Interviewer: The target is a bacterial PD-(D/E)XK nuclease superfamily protein, possibly one domain of it: MEDATSHGRIDMAVLHAGRVFLFEFKVVDRQATGQALRQIKDRGYADKYRARGEPIHLVGIEFGRAERNVVGFEVETLGG

The starting antibody Fv, numbered sequentially along each chain, is: VH: EVQLVESGGGLVQPGGSLRLSCAASGFTLSIYGMNWVRQAPGKGLEWVSWIFGNVEPPYYADSVKGRFTISRDNAKNSLSLQMNSLRDEDTAVYYCARAAFRGEVSGMDVWGQGTTVTVSS VL: DIQMTQSPSSVSASVGDRVTITCRASQGIDKGLAWYQQKPGKAPKFLIYADDDLESGVPSRFSGSGSGTDFTLTISSLQPEDFATYYCLQTYDMPLTFGGGTKVEIK

In silico complex, binder last:
């Protein structure tokens, strides 16, 4: 598990098996907000990987303090 | 503690079917890429299948494509491999393995103990 | 598909020896190489990722080196518990492919 608790979120880019994964992690109180995925899209994190021609998975993960577990997981895939 | 446990192996005749299960504990399986890897008796490791998210289709080794189906049950925190039209060469120990995202790269960091599939007349 | 050619297929060595295992990819696999240790009857154990980064809890006598197509796993001073088969894995492109394995035997 990535270090989702040290500063409330961790940004990470992973190259795996011909794909790019862009992770954004957020800690939320109880319910998913969608802000993790939205931030990836708003900040244009994918732009520097587009020239590679590989699929890019934008992955938003939100951990709930109350649940002590994942409460949000959203993936959007760009091109390839 | 992070753990994977496979089950569902057994003896089956050629042309038969089996469904393998892999139960995950200590982590949320659905947010990781997950693999099946097999090892025939006395042989090396062979990657079989990969699944991640719901936005792309699973991937399969050519040797099993069209016969095997990888799937997940997020509510049960489990991974499955449906194996149809089994052949003698499918005899192996089958492992499930979690994709390890380390910095900008990956590997398989958590493995189950394996479940044995024997395809024999 | 990326072919992974691993050599030697086996090696016999004494405790304290330096052991090297090589893995060659049929094309460049930029940071996509991992190494695994497997003992009889057990699942593989993750040793090295990103060509040369040591997984947490792995003894420092293990190291990875190389880049592009040529990679080496080194055990600087072989210990009795290092008896095992070692595999490389490329995760650069689908299908994921393992090397054929190297069995390390202690004299």
């Amino acid at each position: 598990m990535e270090d989702a608790t040290s500063h409330g979120r961790i940004d990470m880019a992973v190259l795996h098996a011909g794909r790019v994964f862009l992770f954004e992690f957020k800690v939320v109180d109880r319910q998913a907000t969608g802000q993790a995925l939205r931030q990836i899209k708003d900040r244009g994190y994918a732009d520097k990987y587009r020239a590679r021609g590989e699929p890019i998975h934008l992955v938003g993960i939100e951990f709930g303090r109350a649940e002590r577990n994942v409460v949000g997981f959203e993936v959007e895939t760009l091109g390839g | 503690e992070v753990q994977l446990v496979e089950s569902g192996g057994g003896l089956v005749q050629p042309g038969g079917s089996l469904r393998l299960s892999c139960a995950a504990s200590g982590f949320t399986l659905s947010i990781y890429g997950m693999n099946w890897v097999r090892q025939a008796p006395g042989k090396g490791l062979e990657w079989v299948s990969w699944i991640f998210g719901n936005v792309e289709p699973p991937y399969y080794a050519d040797s099993v494509k069209g016969r095997f189906t990888i799937s997940r049950d997020n509510a049960k925190n489990s991974l499955s491999l449906q194996m149809n039209s089994l052949r003698d060469e499918d005899t192996a120990v089958y492992y499930c393995a979690r994709a390890a995202f380390r910095g900008e790269v990956s590997g398989m960091d958590v493995w189950g103990q394996g479940t044995t599939v024997t395809v024999s007349s | 598909d990326i072919q992974m050619t691993q050599s030697p297929s086996s090696v016999s060595a004494s405790v304290g020896d330096r052991v090297t295992i090589t893995c060659r990819a049929s094309q460049g696999i930029d940071k996509g190489l991992a190494w695994y240790q497997q003992k009889p009857g057990k699942a593989p154990k993750f040793l090295i990722y990103a060509d040369d980064d040591l997984e947490s809890g792995v003894p420092s006598r293990f190291s990875g080196s190389g880049s592009g197509t040529d990679f080496t796993l080194t055990i600087s001073s072989l210990q009795p518990e290092d008896f095992a088969t070692y595999y490389c894995l490329q995760t650069y492109d689908m299908p994921l492919t393992f090397g054929g394995g190297t069995k390390v035997e202690i004299k």

Designer: Every structure and outcome here reflects a computed view of the interface rather than a laboratory measurement.

Interviewer: Should heavy-chain G103F be avoided?

Designer: Yes, predicted binding drops. Heavy-chain Gly103, in CDR-H3, only brushes the target's Met12, Ala13 and Val14. With phenylalanine, the antibody cannot be placed reliably. The ring may lack room beside that strand, or the loop may need glycine's flexibility. The starting design remains the template, the best candidate so far.

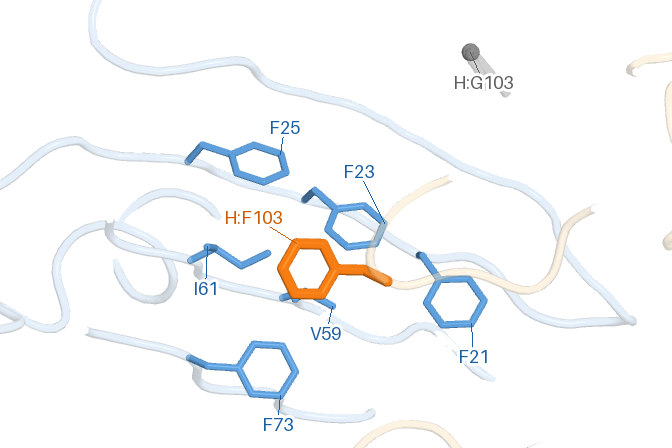
Heavy-chain G103F is overlaid on the template's pose near target Phe21, Phe23 and Phe25, with the old side chain gray, the new one orange and target residues blue. Throughout, dashed lines are the polar contacts of just the one model drawn; the text counts only contacts that most of the models share.

Interviewer: Predict the consequence of heavy-chain F101I with light-chain M94L for target engagement.

Designer: Probably stronger engagement, as modelled. In CDR-H3, Phe101 lies against the target's Met12, Val14 and Phe23, while the smaller isoleucine keeps Phe23. In CDR-L3, Leu94 meets target Ala17 as methionine does, and light-chain Leu96 now joins it. Heavy-chain Ser106 loses its packing against target His16. Compact hydrophobic side chains may fit these nonpolar surfaces better, though neither replacement can be credited alone. Both enter the template.

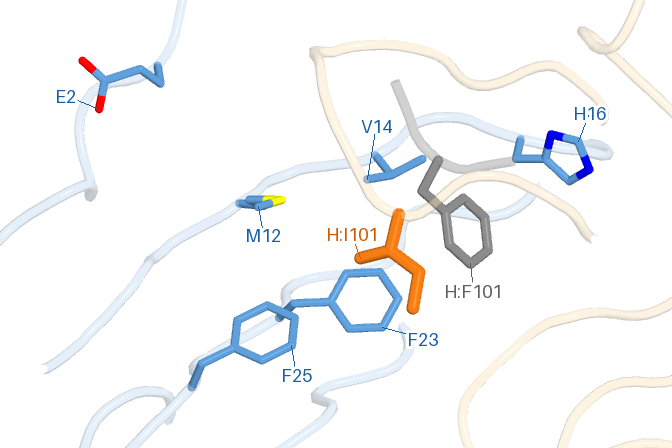
Heavy-chain F101I is shown with target Met12, Val14 and Phe23.

Interviewer: Does the antibody bind better with heavy-chain T28Q and S106N?

Designer: No, it is predicted to bind worse. In CDR-H1, Gln28 keeps threonine's hydrogen bond to target Asn69 and its contact with Val70, and adds packing against Asn69. In CDR-H3, Asn106 still hydrogen-bonds to target His16 but lacks the additional backbone bond that serine makes. That loss may matter, but either replacement could be responsible. Neither is kept.

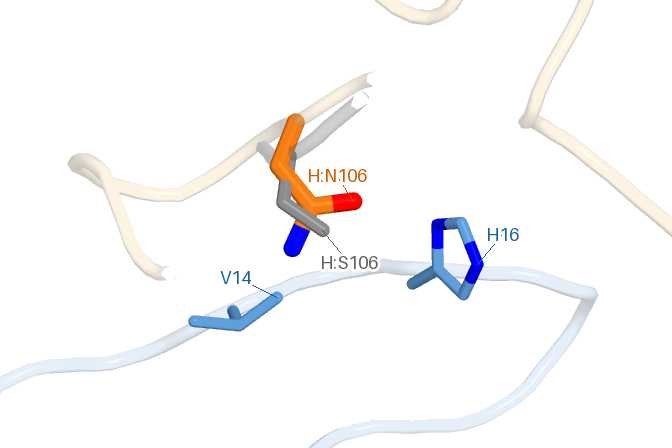
Heavy-chain S106N appears beside target Val14 and His16.

Interviewer: Is binding better after heavy-chain V55I and light-chain L94F, or not?

Designer: It's worse in the prediction. In CDR-H2, Val55 rests on target Val75, and isoleucine also reaches His57. Light-chain Phe94 keeps target Ala17 and adds Arg19. However, heavy-chain Phe52 loses target His57, and light-chain Leu96 loses target Ala17, so the larger side chains may be displacing their neighbours. The template stands.

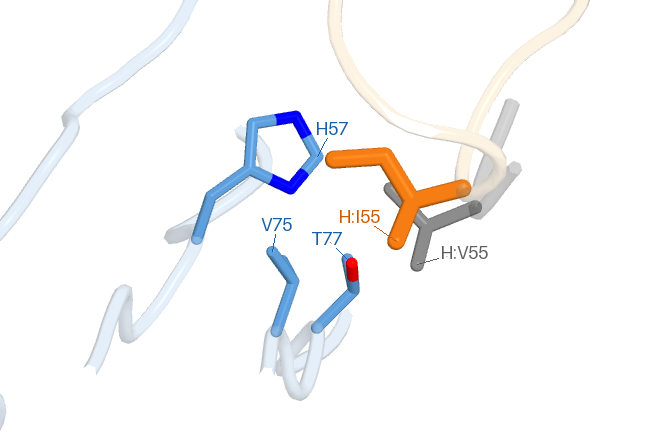
Heavy-chain V55I is shown with target His57, Val75 and Thr77.

Interviewer: Can you tell me whether binding gets worse or better with heavy-chain E56D and light-chain D93T?

Designer: Worse is the prediction. Glu56, in CDR-H2, forms a salt bridge with target Arg19 and a hydrogen bond to His57, whereas Asp93, in CDR-L3, only grazes target Ala17 and Gly18. The candidate has no dependable bound arrangement. Aspartate at heavy-chain 56 keeps the charge but may be too short to reach both partners, although the light-chain change could contribute. Both are dropped.

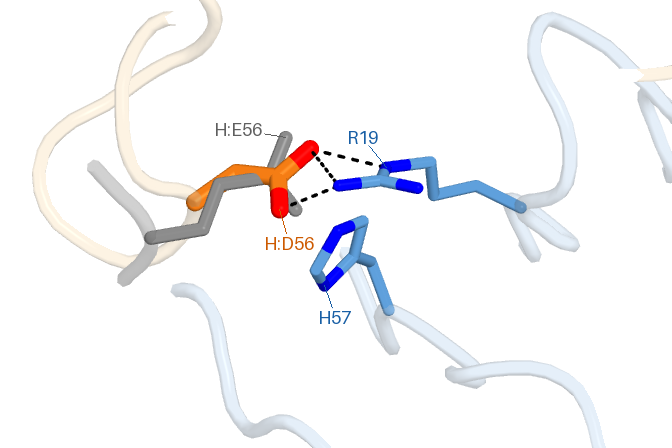
Heavy-chain E56D appears with target Arg19 and His57.

Interviewer: Should heavy-chain I31N with light-chain L94F be avoided?

Designer: Yes, expected binding drops sharply. Ile31, in CDR-H1, sits on a hydrophobic patch of target Ile61, Val70 and Phe73, and light-chain Leu94 touches target Ala17. The candidate's placement is too uncertain to show new contacts. Polar asparagine plausibly suits that patch poorly, and phenylalanine may add crowding. The template is unchanged.

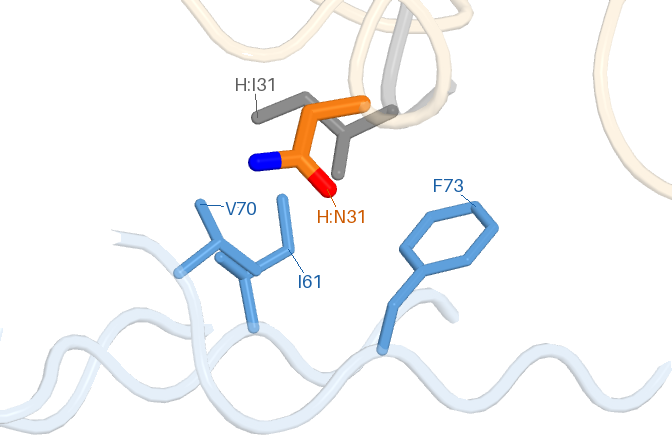
Heavy-chain I31N is overlaid on the template's pose beside target Ile61, Val70 and Phe73.

Interviewer: Predict what heavy-chain I101L and S106Y do to target engagement.

Designer: Much weaker engagement is expected. In the template's CDR-H3, Ile101 contacts target Phe23 and Ser106 hydrogen-bonds to target His16. No trustworthy complex emerges after the replacements. Tyrosine may be too bulky for serine's place, and leucine's different branching may also fit less well. Neither goes forward.

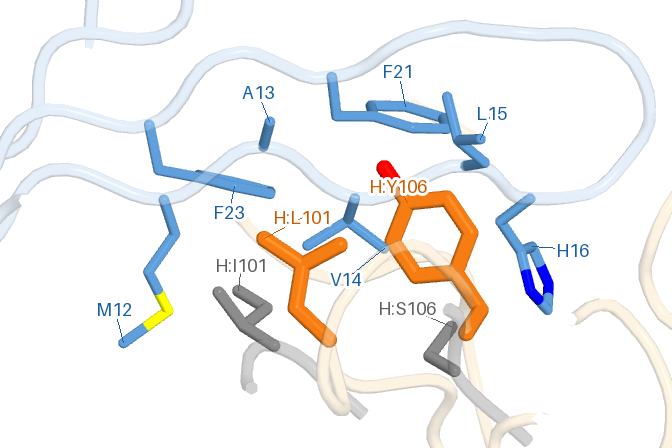
Heavy-chain I101L and S106Y are overlaid on the template's pose near target Met12, Val14, His16 and Phe23.

Interviewer: Does the antibody bind better with light-chain T91N?

Designer: No, worse, as computed. Thr91, in CDR-L3, leans on target His16 and makes a backbone-to-backbone hydrogen bond with target Ala17. With asparagine, the binding geometry becomes uncertain. Threonine's small, branched side chain may help position the backbone for that bond, and the template keeps it.

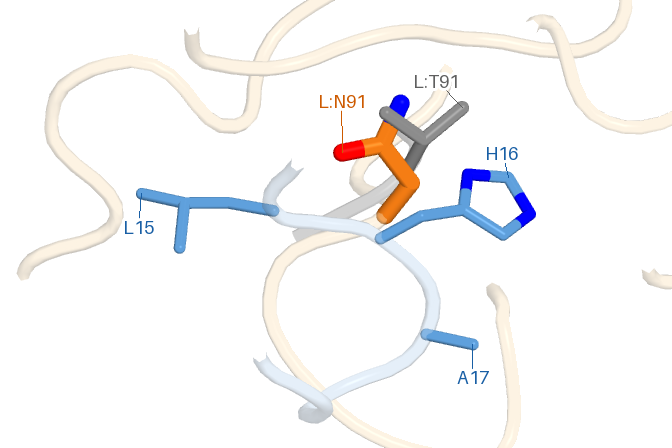
Light-chain T91N is shown with target Leu15, His16 and Ala17.

Interviewer: Is binding better after heavy-chain W50Y and light-chain T91I, or not?

Designer: It's predicted to be far worse. Trp50, in CDR-H2, covers target His16 and Phe21, while light-chain Thr91 engages target His16 and Ala17. The candidate finds no convincing position. Tyrosine offers a smaller ring surface, and isoleucine keeps threonine's branching but adds bulk and removes the hydroxyl. Either could disturb the fit around target His16, and neither is retained.

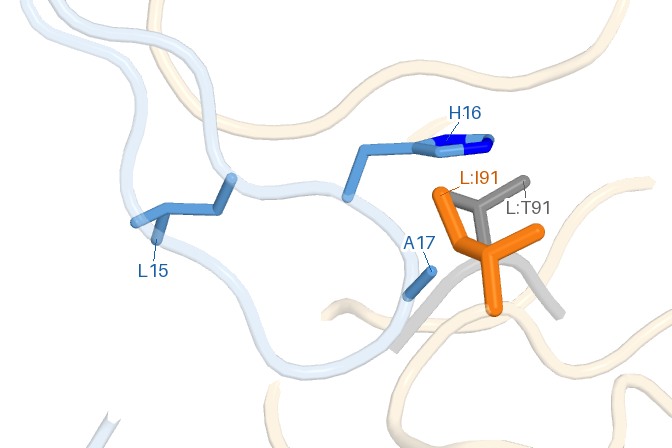
Light-chain T91I appears beside target Leu15, His16 and Ala17.

Interviewer: Does binding get worse or better with heavy-chain I31N and V55I?

Designer: Far worse, by the prediction. Heavy-chain Ile31 normally meets target Ile61, Val70 and Phe73, and heavy-chain Val55 meets target Val75; the new contacts cannot be assigned reliably. Both candidates containing I31N fare very badly, while its two companion replacements together cost less. That points to the lost hydrophobic side chain without isolating it. The template stays.

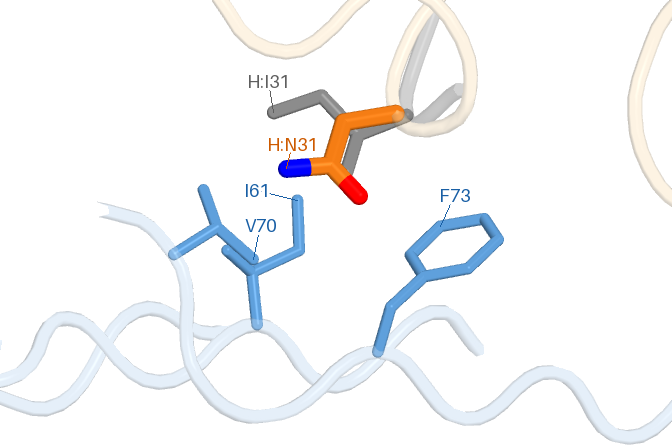
Heavy-chain I31N is laid onto the template's pose with target Ile61, Val70 and Phe73.

Interviewer: Should light-chain Y92H be avoided?

Designer: No, it boosts predicted binding. Tyrosine and histidine at this CDR-L3 position make the same backbone-to-backbone hydrogen bond with target Gly18. Elsewhere, heavy-chain Ser106 loses a hydrogen bond to target His16, so the contacts don't explain the gain. Light-chain His92 joins the template.

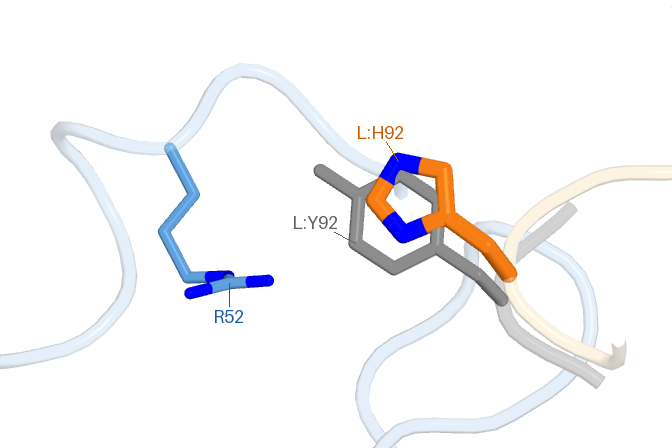
Light-chain Y92H is shown with target Arg52.

Interviewer: Predict the consequence of heavy-chain S106D and light-chain L96H.

Designer: Probably much weaker engagement, according to the prediction. Heavy-chain Asp106 rests against target His16 but loses serine's backbone hydrogen bond to it. In CDR-L3, His96 keeps leucine's contact with target Ala17 and adds a hydrogen bond to His16. Heavy-chain Trp50 gains target Arg19, while heavy-chain Glu104 switches its backbone pairing from target Leu15 to Ala13. That suggests CDR-H3 slips along the strand, at a cost the new contacts cannot repay. Both replacements are set aside.

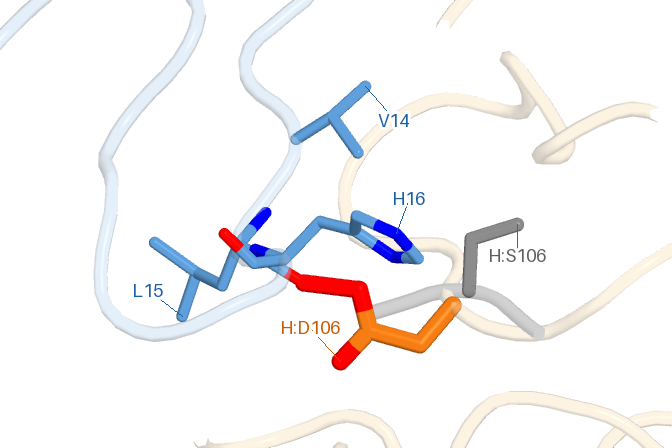
Heavy-chain S106D appears with target Val14, Leu15 and His16.

Interviewer: Does the antibody bind better with heavy-chain I101L and light-chain L94V?

Designer: No, modelled binding is far worse. Heavy-chain Leu101 still touches target Phe23, light-chain Val94 still touches target Ala17, and heavy-chain Glu56 gains packing against target His57. These contacts don't account for the drop. I101L appears in two very poor candidates, though each has a second replacement. The template holds.

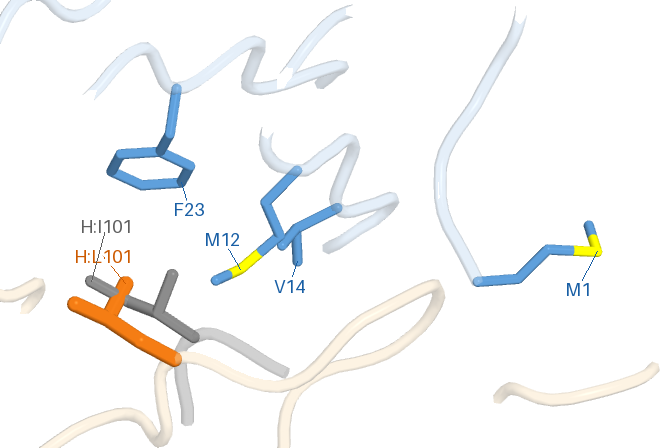
Heavy-chain I101L is shown with target Met12, Val14 and Phe23.

Interviewer: Is binding better after heavy-chain A99D and light-chain G32Y, or not?

Designer: Far better, yes, as predicted. In CDR-H3, Ala99 simply lies against target His16; aspartate keeps that contact and adds a hydrogen bond, a natural role for a carboxylate beside histidine. In CDR-L1, Gly32 has no consistent contact, whereas tyrosine reaches target Leu15. Heavy-chain Glu104 also gains packing there, and heavy-chain Trp50 trades target His16 for Arg19. The new polar bond and the added nonpolar cover may both help. The pair enters the template.

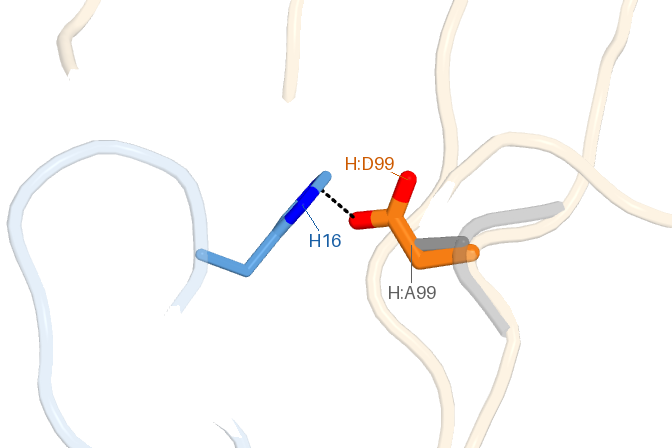
Heavy-chain A99D appears beside target His16.

Interviewer: Can you tell me whether binding gets worse or better with heavy-chain S30L and V55A?

Designer: Most likely neither; predicted binding is about the same. In CDR-H1, Ser30 only skims target Phe73, and leucine settles against it. In CDR-H2, Ala55 gives up valine's packing on target Val75, leaving glancing contacts with His57, Val75 and Thr77. Heavy-chain Tyr59 gains contact with target Arg19. Gains and losses may cancel, and the template is unchanged.

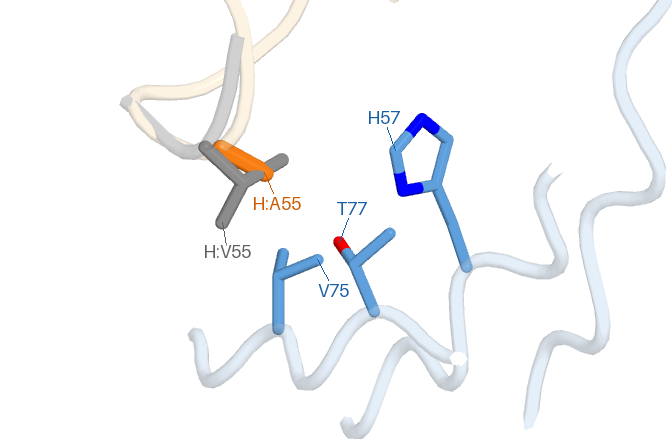
Heavy-chain V55A is shown with target His57, Val75 and Thr77.

Interviewer: Which candidate ranks best overall?

Designer: The one carrying heavy-chain A99D and F101I with light-chain G32Y, Y92H and M94L. It ranks far above the start, with a confidently predicted interface: VH: EVQLVESGGGLVQPGGSLRLSCAASGFTLSIYGMNWVRQAPGKGLEWVSWIFGNVEPPYYADSVKGRFTISRDNAKNSLSLQMNSLRDEDTAVYYCARDAIRGEVSGMDVWGQGTTVTVSS VL: DIQMTQSPSSVSASVGDRVTITCRASQGIDKYLAWYQQKPGKAPKFLIYADDDLESGVPSRFSGSGSGTDFTLTISSLQPEDFATYYCLQTHDLPLTFGGGTKVEIK

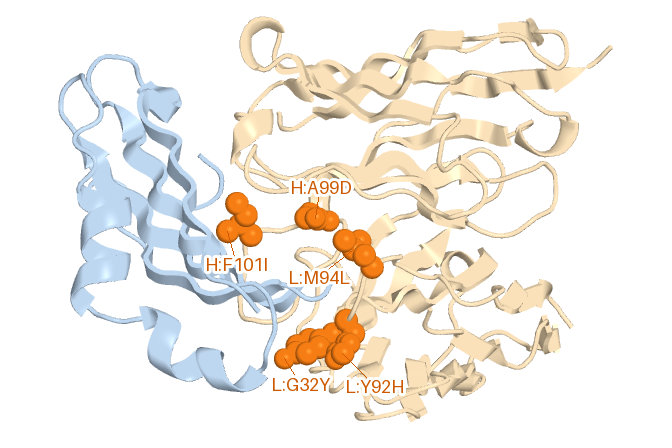
The whole final complex shows the target in pale blue and the antibody in pale orange, with side chains that differ from the start as orange spheres.

Interviewer: What does this target want from a binder?

Designer: The predictions favor hydrophobic cover across its strands. Heavy-chain Ile31 meets target Ile61 and Phe73, heavy-chain Trp50 and Phe52 share target Phe21, heavy-chain Val55 meets target Val75, and heavy-chain Ile101 meets target Met12 and Phe23. Light-chain Tyr32 covers target Leu15, and light-chain Leu94 and Leu96 cover target Ala17.

They also favor well-placed polar partners: heavy-chain Asp99 for target His16, heavy-chain Glu56 for target Arg19 and His57, and heavy-chain Thr28 for target Asn69. Heavy-chain Glu104 and light-chain Thr91 and His92 pair with the backbone of target Leu15, Ala17 and Gly18, respectively.

Single replacements argue against phenylalanine at heavy-chain 103 and asparagine at light-chain 91. Paired replacements suggest, less directly, keeping heavy-chain 31 hydrophobic, 56 long and acidic, 101 isoleucine and 106 serine, and avoiding phenylalanine or valine at light-chain 94. Extra contacts appear to help most when they leave the backbone pairing and hydrophobic cover in place.